The target is the UPF0235 protein CAHE_0663 from Cardinium.

Target sequence: MTLSHPSLYFLHIYARPKSHQDKIEGWIGEGEKYILHLRVMAPPEGGKANKAIIALLAQMFGIAKSHITLVRGATARRKIFKIASWSALLAEKLPPLPPSCGKLF

Starting nanobody, numbered sequentially along the chain: EVQLVESGGGVVQPGGSLRLSCAASGFTDGIGTMYWYRQAAGIERELIASIKLRGRTNYVDSVKGRFTISRDNSENTMYLQMNSLRAEDTGLYYCATFLQEREFLRVVWGQGTLVTVSS

A model of the two together, with the target as the first chain:
Amino acid sequence: MTLSHPSLYFLHIYARPKSHQDKIEGWIGEGEKYILHLRVMAPPEGGKANKAIIALLAQMFGIAKSHITLVRGATARRKIFKIASWSALLAEKLPPLPPSCGKLF
Amino acid sequence: EVQLVESGGGVVQPGGSLRLSCAASGFTDGIGTMYWYRQAAGIERELIASIKLRGRTNYVDSVKGRFTISRDNSENTMYLQMNSLRAEDTGLYYCATFLQEREFLRVVWGQGTLVTVSS
């Protein structure tokens, strides 16, 4: 029996801080890639938005915040988070594909 | 390499039935939510049904009660049973799912299978 390595996923998001609510908005296509758009009420300063984003993602996935790590984009709207223990069941917690598709995937 | 292949399309009279299949291969992990879309001439692809890994389904109103989505996880195959077909159901039917690549999620599409409902 081989030792299992934890599966990791690097989730790319586009975040809008200082919004009216914390909300996962859905996928926006960028060529062949999909970027998850979201909003948080927290301001960007002092890492407050980043903490709110981690909380929002943890809530969406139903996992502990400690499984979600910011790895790129601490001061940028485009950010990359590492998600530990990735699986098909966890992937199902992401927003669904759009109802209509006018762009190529 | 990952692949989705649809089959089961054909020509059928109004009121008829067809069963579409979507066979998935090359996925190294389990396959999450799978989707059926259709595309009529001159229109964007439209979602018609989805099914989660554990079997929870969703349908758009225009197909509720007529179409049934199902999946067989042991064969990595999804099905669409289409009953009471109408002319407006004519189009290319695509299956889709997310694929986890190294640092991105991407949508994998099949090539489509044509359904023609005509007298």
């Amino acid at each position: 029996m081989t030792l299992s390595h934890p599966s990791l996923y690097f989730l790319h998001i586009y975040a809008r801080p200082k919004s009216h609510q914390d909300k996962i908005e859905g996928w926006i296509g960028e060529g062949e890639k999909y970027i998850l758009h979201l909003r948080v009420m927290a301001p960007p300063e002092g890492g407050k938005a980043n903490k709110a984003i981690i909380a929002l993602l943890a809530q969406m996935f139903g996992i502990a915040k400690s499984h979600i790590t910011l790895v790129r984009g601490a001061t940028a709207r485009r950010k990359i988070f590492k998600i530990a223990s990735w699986s098909a069941l966890l992937a199902e917690k992401l927003p669904p594909l759009p109802p209509s598709c006018g762009k190529l995937f | 390499e990952v692949q989705l292949v649809e089959s089961g399309g054909g020509v059928v009279q109004p009121g008829g039935s067809l069963r579409l299949s979507c066979a998935a291969s090359g996925f190294t992990d389990g396959i999450g939510t799978m989707y059926w879309y259709r595309q009529a001439a001159g229109i964007e692809r439209e979602l018609i049904a989805s099914i989660k890994l554990r079997g929870r389904t969703n349908y758009v109103d225009s197909v509720k009660g007529r179409f049934t989505i199902s999946r067989d996880n042991s064969e990595n195959t999804m099905y669409l049973q289409m009953n009471s077909l109408r002319a407006e159901d004519t189009g290319l039917y695509y299956c889709a799912t997310f694929l986890q690549e190294r640092e991105f999620l991407r949508v994998v599409w099949g090539q489509g299978t044509l359904v023609t409902v005509s007298s």

All structures and outcomes here are computed predictions about the binding interface, not measurements.

The first candidate is F104→R in the binder's CDR3 loop, where the phenylalanine rests against the target's H12 and K33. Applied to the starting design, our initial template, the swap is predicted to disfavor binding. The arginine cannot be placed with confidence, so the reason is uncertain, though a positive charge may be a poor replacement for a ring beside a lysine.

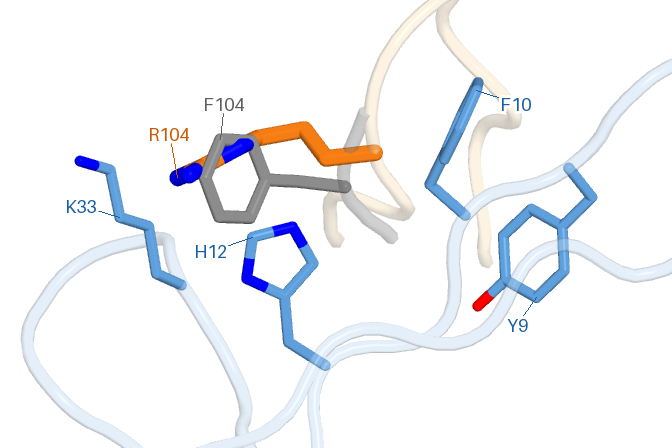
F104→R, with the old side chain in gray, the new one in orange, and target residues Y9, F10, H12 and K33 in blue. Only one of the repeated predictions is pictured each time, with dashes for its possible hydrogen bonds; some don't hold up in repeat predictions, and the text doesn't count them.

Also in CDR3, Q100→F replaces a glutamine that touches the target's Y9 and W86 and hydrogen-bonds to W86 and the L8 backbone. The predicted outcome is an improvement, and this candidate becomes the template. The phenylalanine gives up both bonds but lies against target Y9, W86, A91 and L94, a greasy pocket that probably suits a ring better than an amide. Nearby, binder R102 gains contact and a backbone hydrogen bond with target F10.

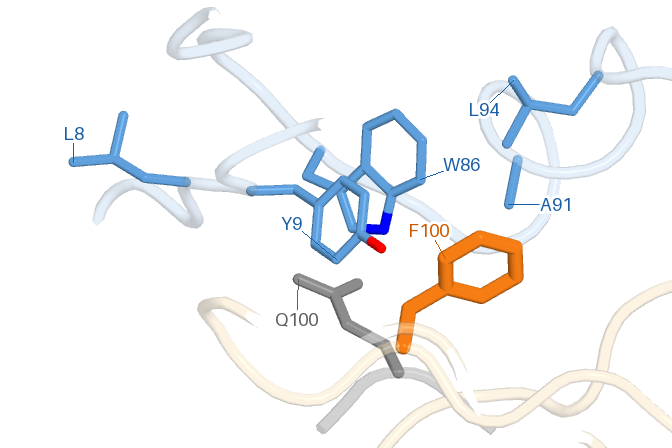
Q100→F among target residues L8, Y9, W86, A91 and L94.

V107→M lengthens a CDR3 side chain that sits against the target's Y34 and L97. In the model, it seems to diminish affinity. Methionine keeps only L97, while binder T33 loses a hydrogen bond to target E92, and binder Y35 loses its hold on target P96 and the L97 backbone. The longer chain may nudge its neighbors out of place.

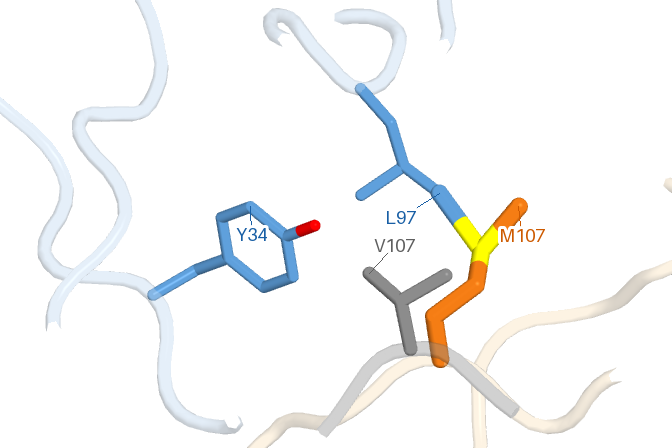
V107→M beside target Y34 and L97.

In CDR1, G30→D changes a glycine that only grazes the target's A88. Introducing it is expected to raise binding, and the swap joins the template. The aspartate hardly reaches A88 either, and binder L105 loses a backbone hydrogen bond to target Y9, so the contacts do not explain the gain.

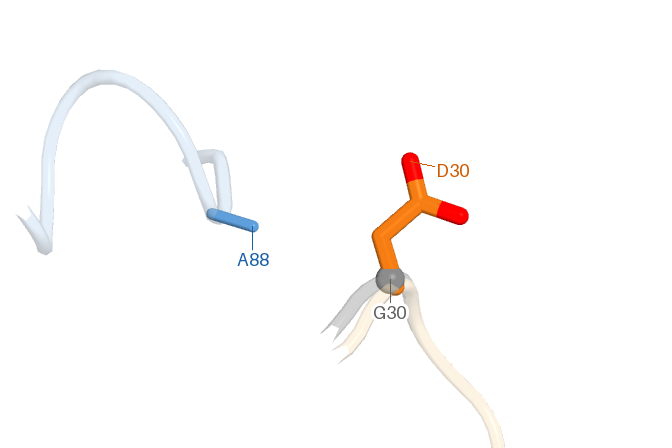
G30→D near target A88.

E101→V removes a charge from CDR3, at a position that just brushes the target's Y9. Applied to the template, it disfavors binding in the prediction. Valine makes equally little contact. Hydrogen bonds appear elsewhere, but the backbone bond between binder R45 and target C101 goes, along with contacts to target G102 and F10, so the cost may be indirect.

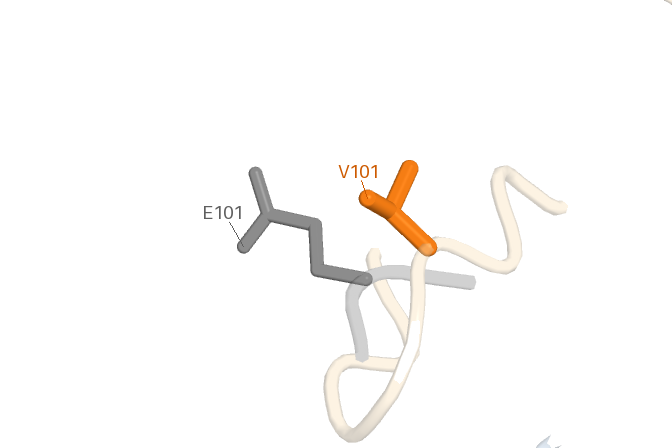
E101→V, with no target residue close enough to be drawn.

F98→P alters a CDR3 position where the phenylalanine touches the target's W27, P96 and L97. The computed result is better binding, and the template takes on the proline. It touches only L97, but binder F100 now reaches target W27, binder E101 makes a backbone hydrogen bond to target Y9, and binder E44 trades target G102 for L104. A compact, rigid residue may help the loop settle against the target.

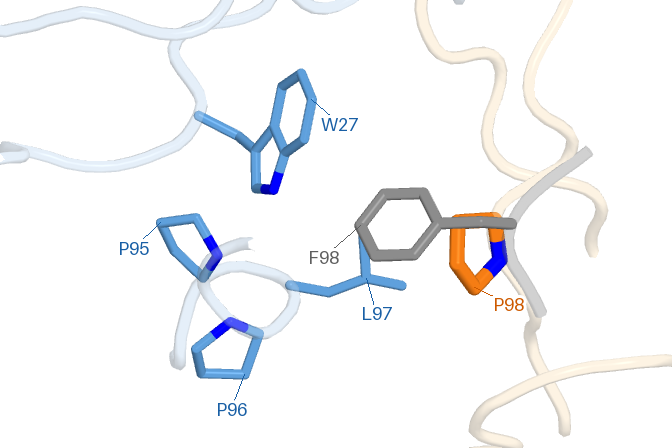
F98→P with target W27, P95, P96 and L97.

F104→Y adds a hydroxyl to the CDR3 ring that, in the current template, leans on the target's K33. This seems to leave predicted affinity intact, and the template keeps phenylalanine. Tyrosine makes the same contact. Together with the arginine result, that suggests the aromatic ring is the useful part.

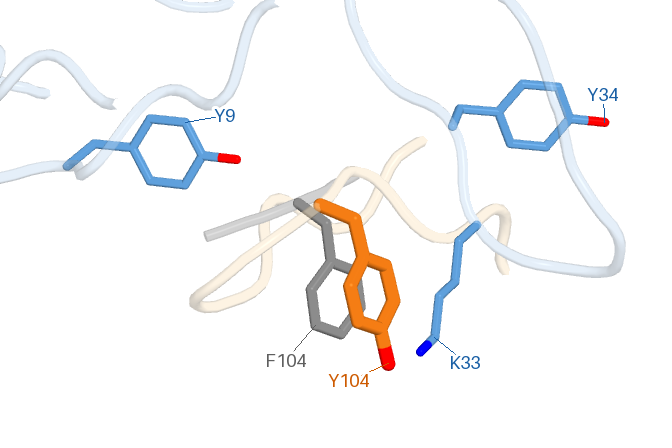
F104→Y beside target Y9, K33 and Y34.

Back in CDR1, T33→D replaces a threonine that hydrogen-bonds to the target's E92 through both backbone and side chain. Introducing it is predicted to lower binding sharply. The aspartate loses those bonds and puts a negative charge close to the glutamate. Repulsion on top of the lost bonds is the likely cause, and a new bond from binder K52 to the E92 backbone does not make up for it.

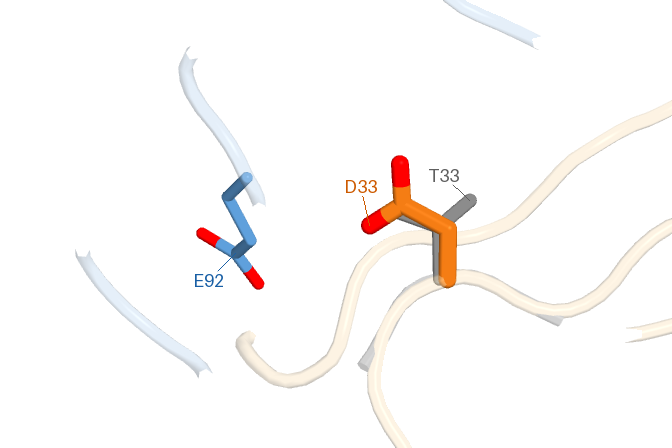
T33→D next to target E92.

E103→G strips away a CDR3 side chain that lies against the target's H12. Applied to the template, it is modelled as about binding-neutral and is not kept. The glycine backbone hydrogen-bonds to target Y9 and H12, and binder F104 picks up target H12 and I35, while binder E101 loses its bond to Y9. The gains and losses plausibly cancel.

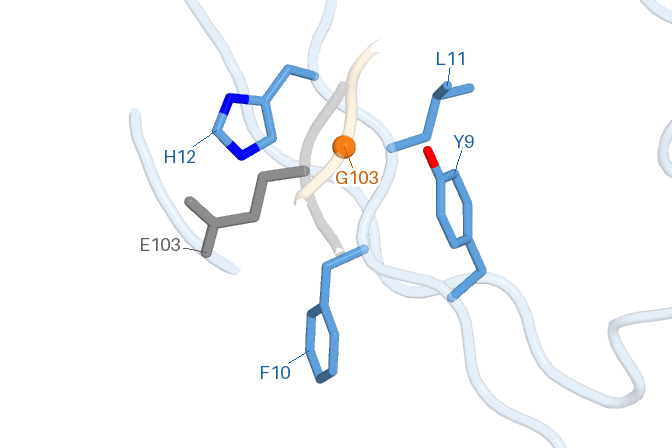
E103→G along target Y9, F10, L11 and H12.

Y35→M changes a CDR1 tyrosine that presses on the target's P96 and L97 and hydrogen-bonds to the L97 backbone. The predicted outcome for binding is a decline. Methionine still touches L97 but loses P96 and the bond. The binder's framework residues Y37 and R45 also lose hydrogen bonds to the target backbone, although binder E44 gains a salt bridge with target K103. The tyrosine may help position this whole stretch of target loop.

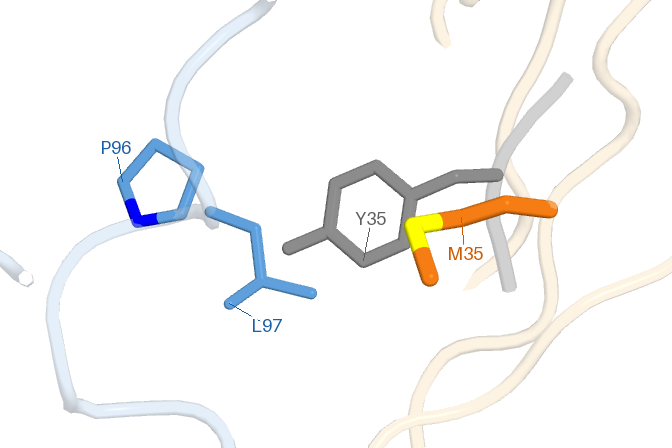
Y35→M against target P96 and L97.

R102→W puts a large ring in CDR3, where arginine makes only glancing contact with the target's F10. Computed affinity seems about unchanged, so the arginine stays. Tryptophan settles against F10 and makes a backbone hydrogen bond to target H12, yet extra contact at this position apparently adds little.

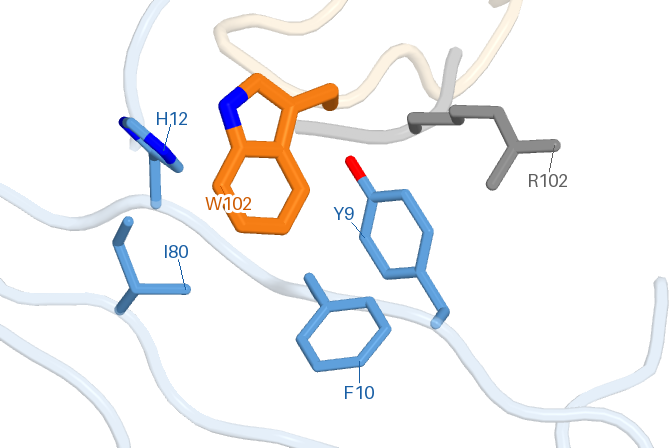
R102→W with target Y9, F10, H12 and I80.

In CDR2, L53→R replaces a leucine whose side chain touches the target's L89 and whose backbone bonds to target E92. Introducing it is expected to leave binding much as it was, and the template is unchanged. Arginine keeps the bond and loses the L89 contact, while binder V107 gains a backbone bond with target E32. The backbone may matter more than the side chain here.

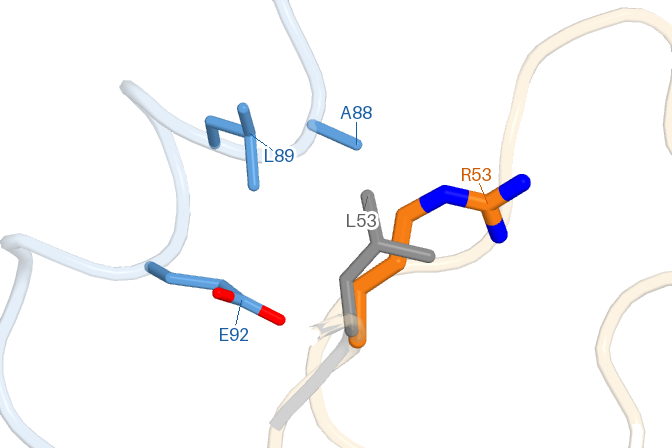
L53→R near target A88, L89 and E92.

P98→L exchanges the binder's CDR3 proline, which touches target L97, for a larger, more flexible residue. Applied to the template, it is predicted to disfavor binding strongly. Leucine still touches L97, but the hydrogen bonds from binder Y35 to target L97 and from binder R45 to target C101 disappear. Both leucine and phenylalanine trail proline, which suggests that its small size or backbone constraint counts for more than hydrophobic bulk.

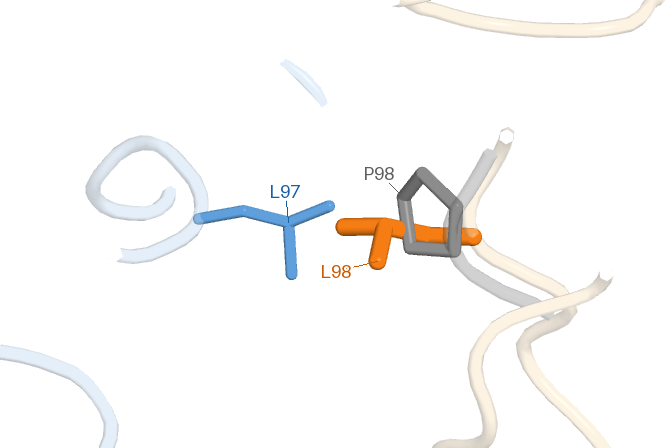
The binder's P98→L beside target L97.

T33→V keeps the branched shape of the CDR1 threonine but puts a methyl in place of the hydroxyl that bonds to the target's E92. The modelled outcome is weaker binding. Valine touches E92 without either of threonine's hydrogen bonds. The drop is smaller than with aspartate, as would be expected if losing the bonds is one cost and adding a like charge is another.

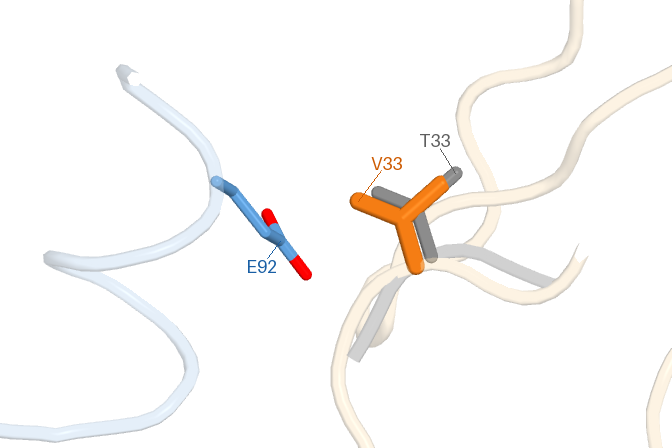
T33→V next to target E92.

Next door, G32→Y adds a bulky ring where the binder's glycine skims the target's A88 and E92. This seems to diminish predicted affinity. Tyrosine lies against target A88 and A91, but the binder loses L53's contact with target L89, E101's bond to target Y9 and E103's contact with target H12. Making room for the ring may shift the other two CDR loops.

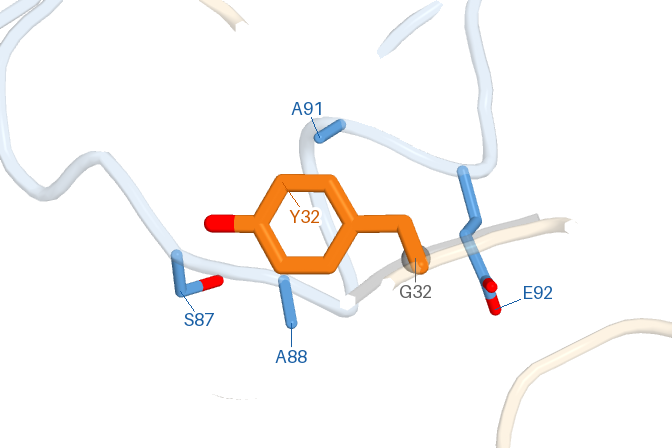
G32→Y with target S87, A88, A91 and E92.

Y35→F removes only the hydroxyl from the binder tyrosine that covers target P96 and L97 and bonds to the L97 backbone. Introducing it is predicted to lower binding. Phenylalanine preserves both ring contacts and loses just the hydrogen bond, which points to that bond as valuable in itself. Methionine could not supply it either.

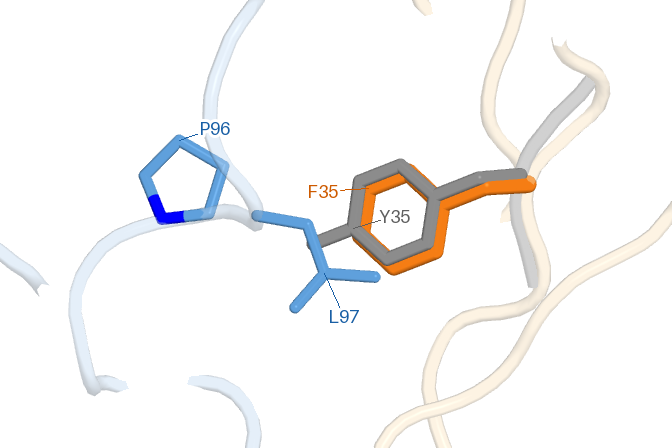
Y35→F against target P96 and L97.

F100→H changes the CDR3 ring nestled among the target's Y9, W27, W86, A91 and L94. Applied to the template, it disfavors binding in the model. Histidine keeps most of these neighbors but no longer reaches L94, and binder E44 loses touch with target L104. Like the original glutamine, it is probably too polar and too small to make full use of the pocket.

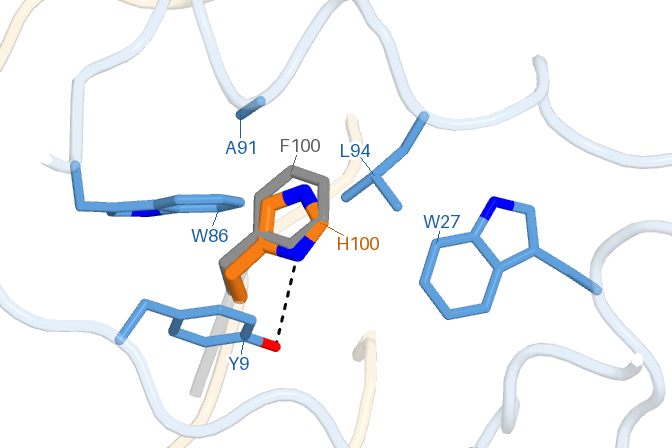
F100→H among target Y9, W27, W86, A91 and L94.

The best design overall carries G30→D/F98→P/Q100→F. It is predicted to bind far better than the starting nanobody, and its interface is modelled with confidence.

Final sequence: EVQLVESGGGVVQPGGSLRLSCAASGFTDDIGTMYWYRQAAGIERELIASIKLRGRTNYVDSVKGRFTISRDNSENTMYLQMNSLRAEDTGLYYCATPLFEREFLRVVWGQGTLVTVSS

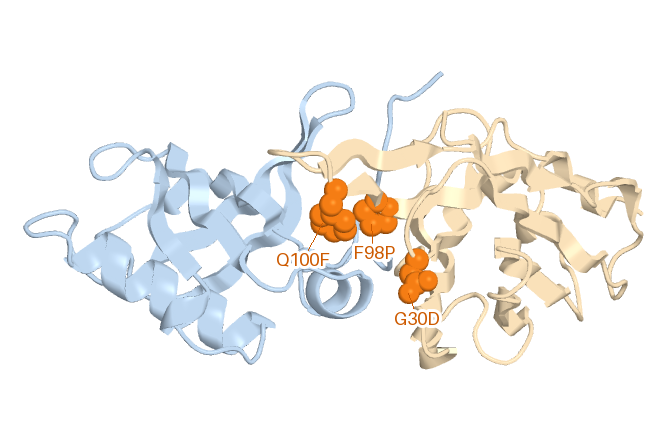
The whole final complex, with the target in pale blue, the binder in pale orange and the side chains that differ from the start as orange spheres.

Against this target, the predictions favor a nonpolar aromatic ring at binder position 100, filling the pocket formed by target Y9, W27, W86, A91 and L94. Around target L97, they favor a binder with proline at 98, a compact valine at 107, and tyrosine at 35, whose hydroxyl reaches the target backbone. Binder Y37, R45 and L47 add hydrogen bonds farther along that target loop. Opposite target E92, binder position 33 does best with threonine, a small, neutral hydrogen-bond donor.

Elsewhere on the binder, the predictions accept phenylalanine or tyrosine at 104, tolerate the swaps tried at 53, 102 and 103, and prefer aspartate at 30 and glutamate at 101 for reasons that direct contacts leave unclear. They weigh most heavily against a negative charge at 33 and leucine at 98. They also disfavor extra bulk at 32 or 107, a polar side chain at 100, arginine at 104, and loss of the hydroxyl at 33 or 35.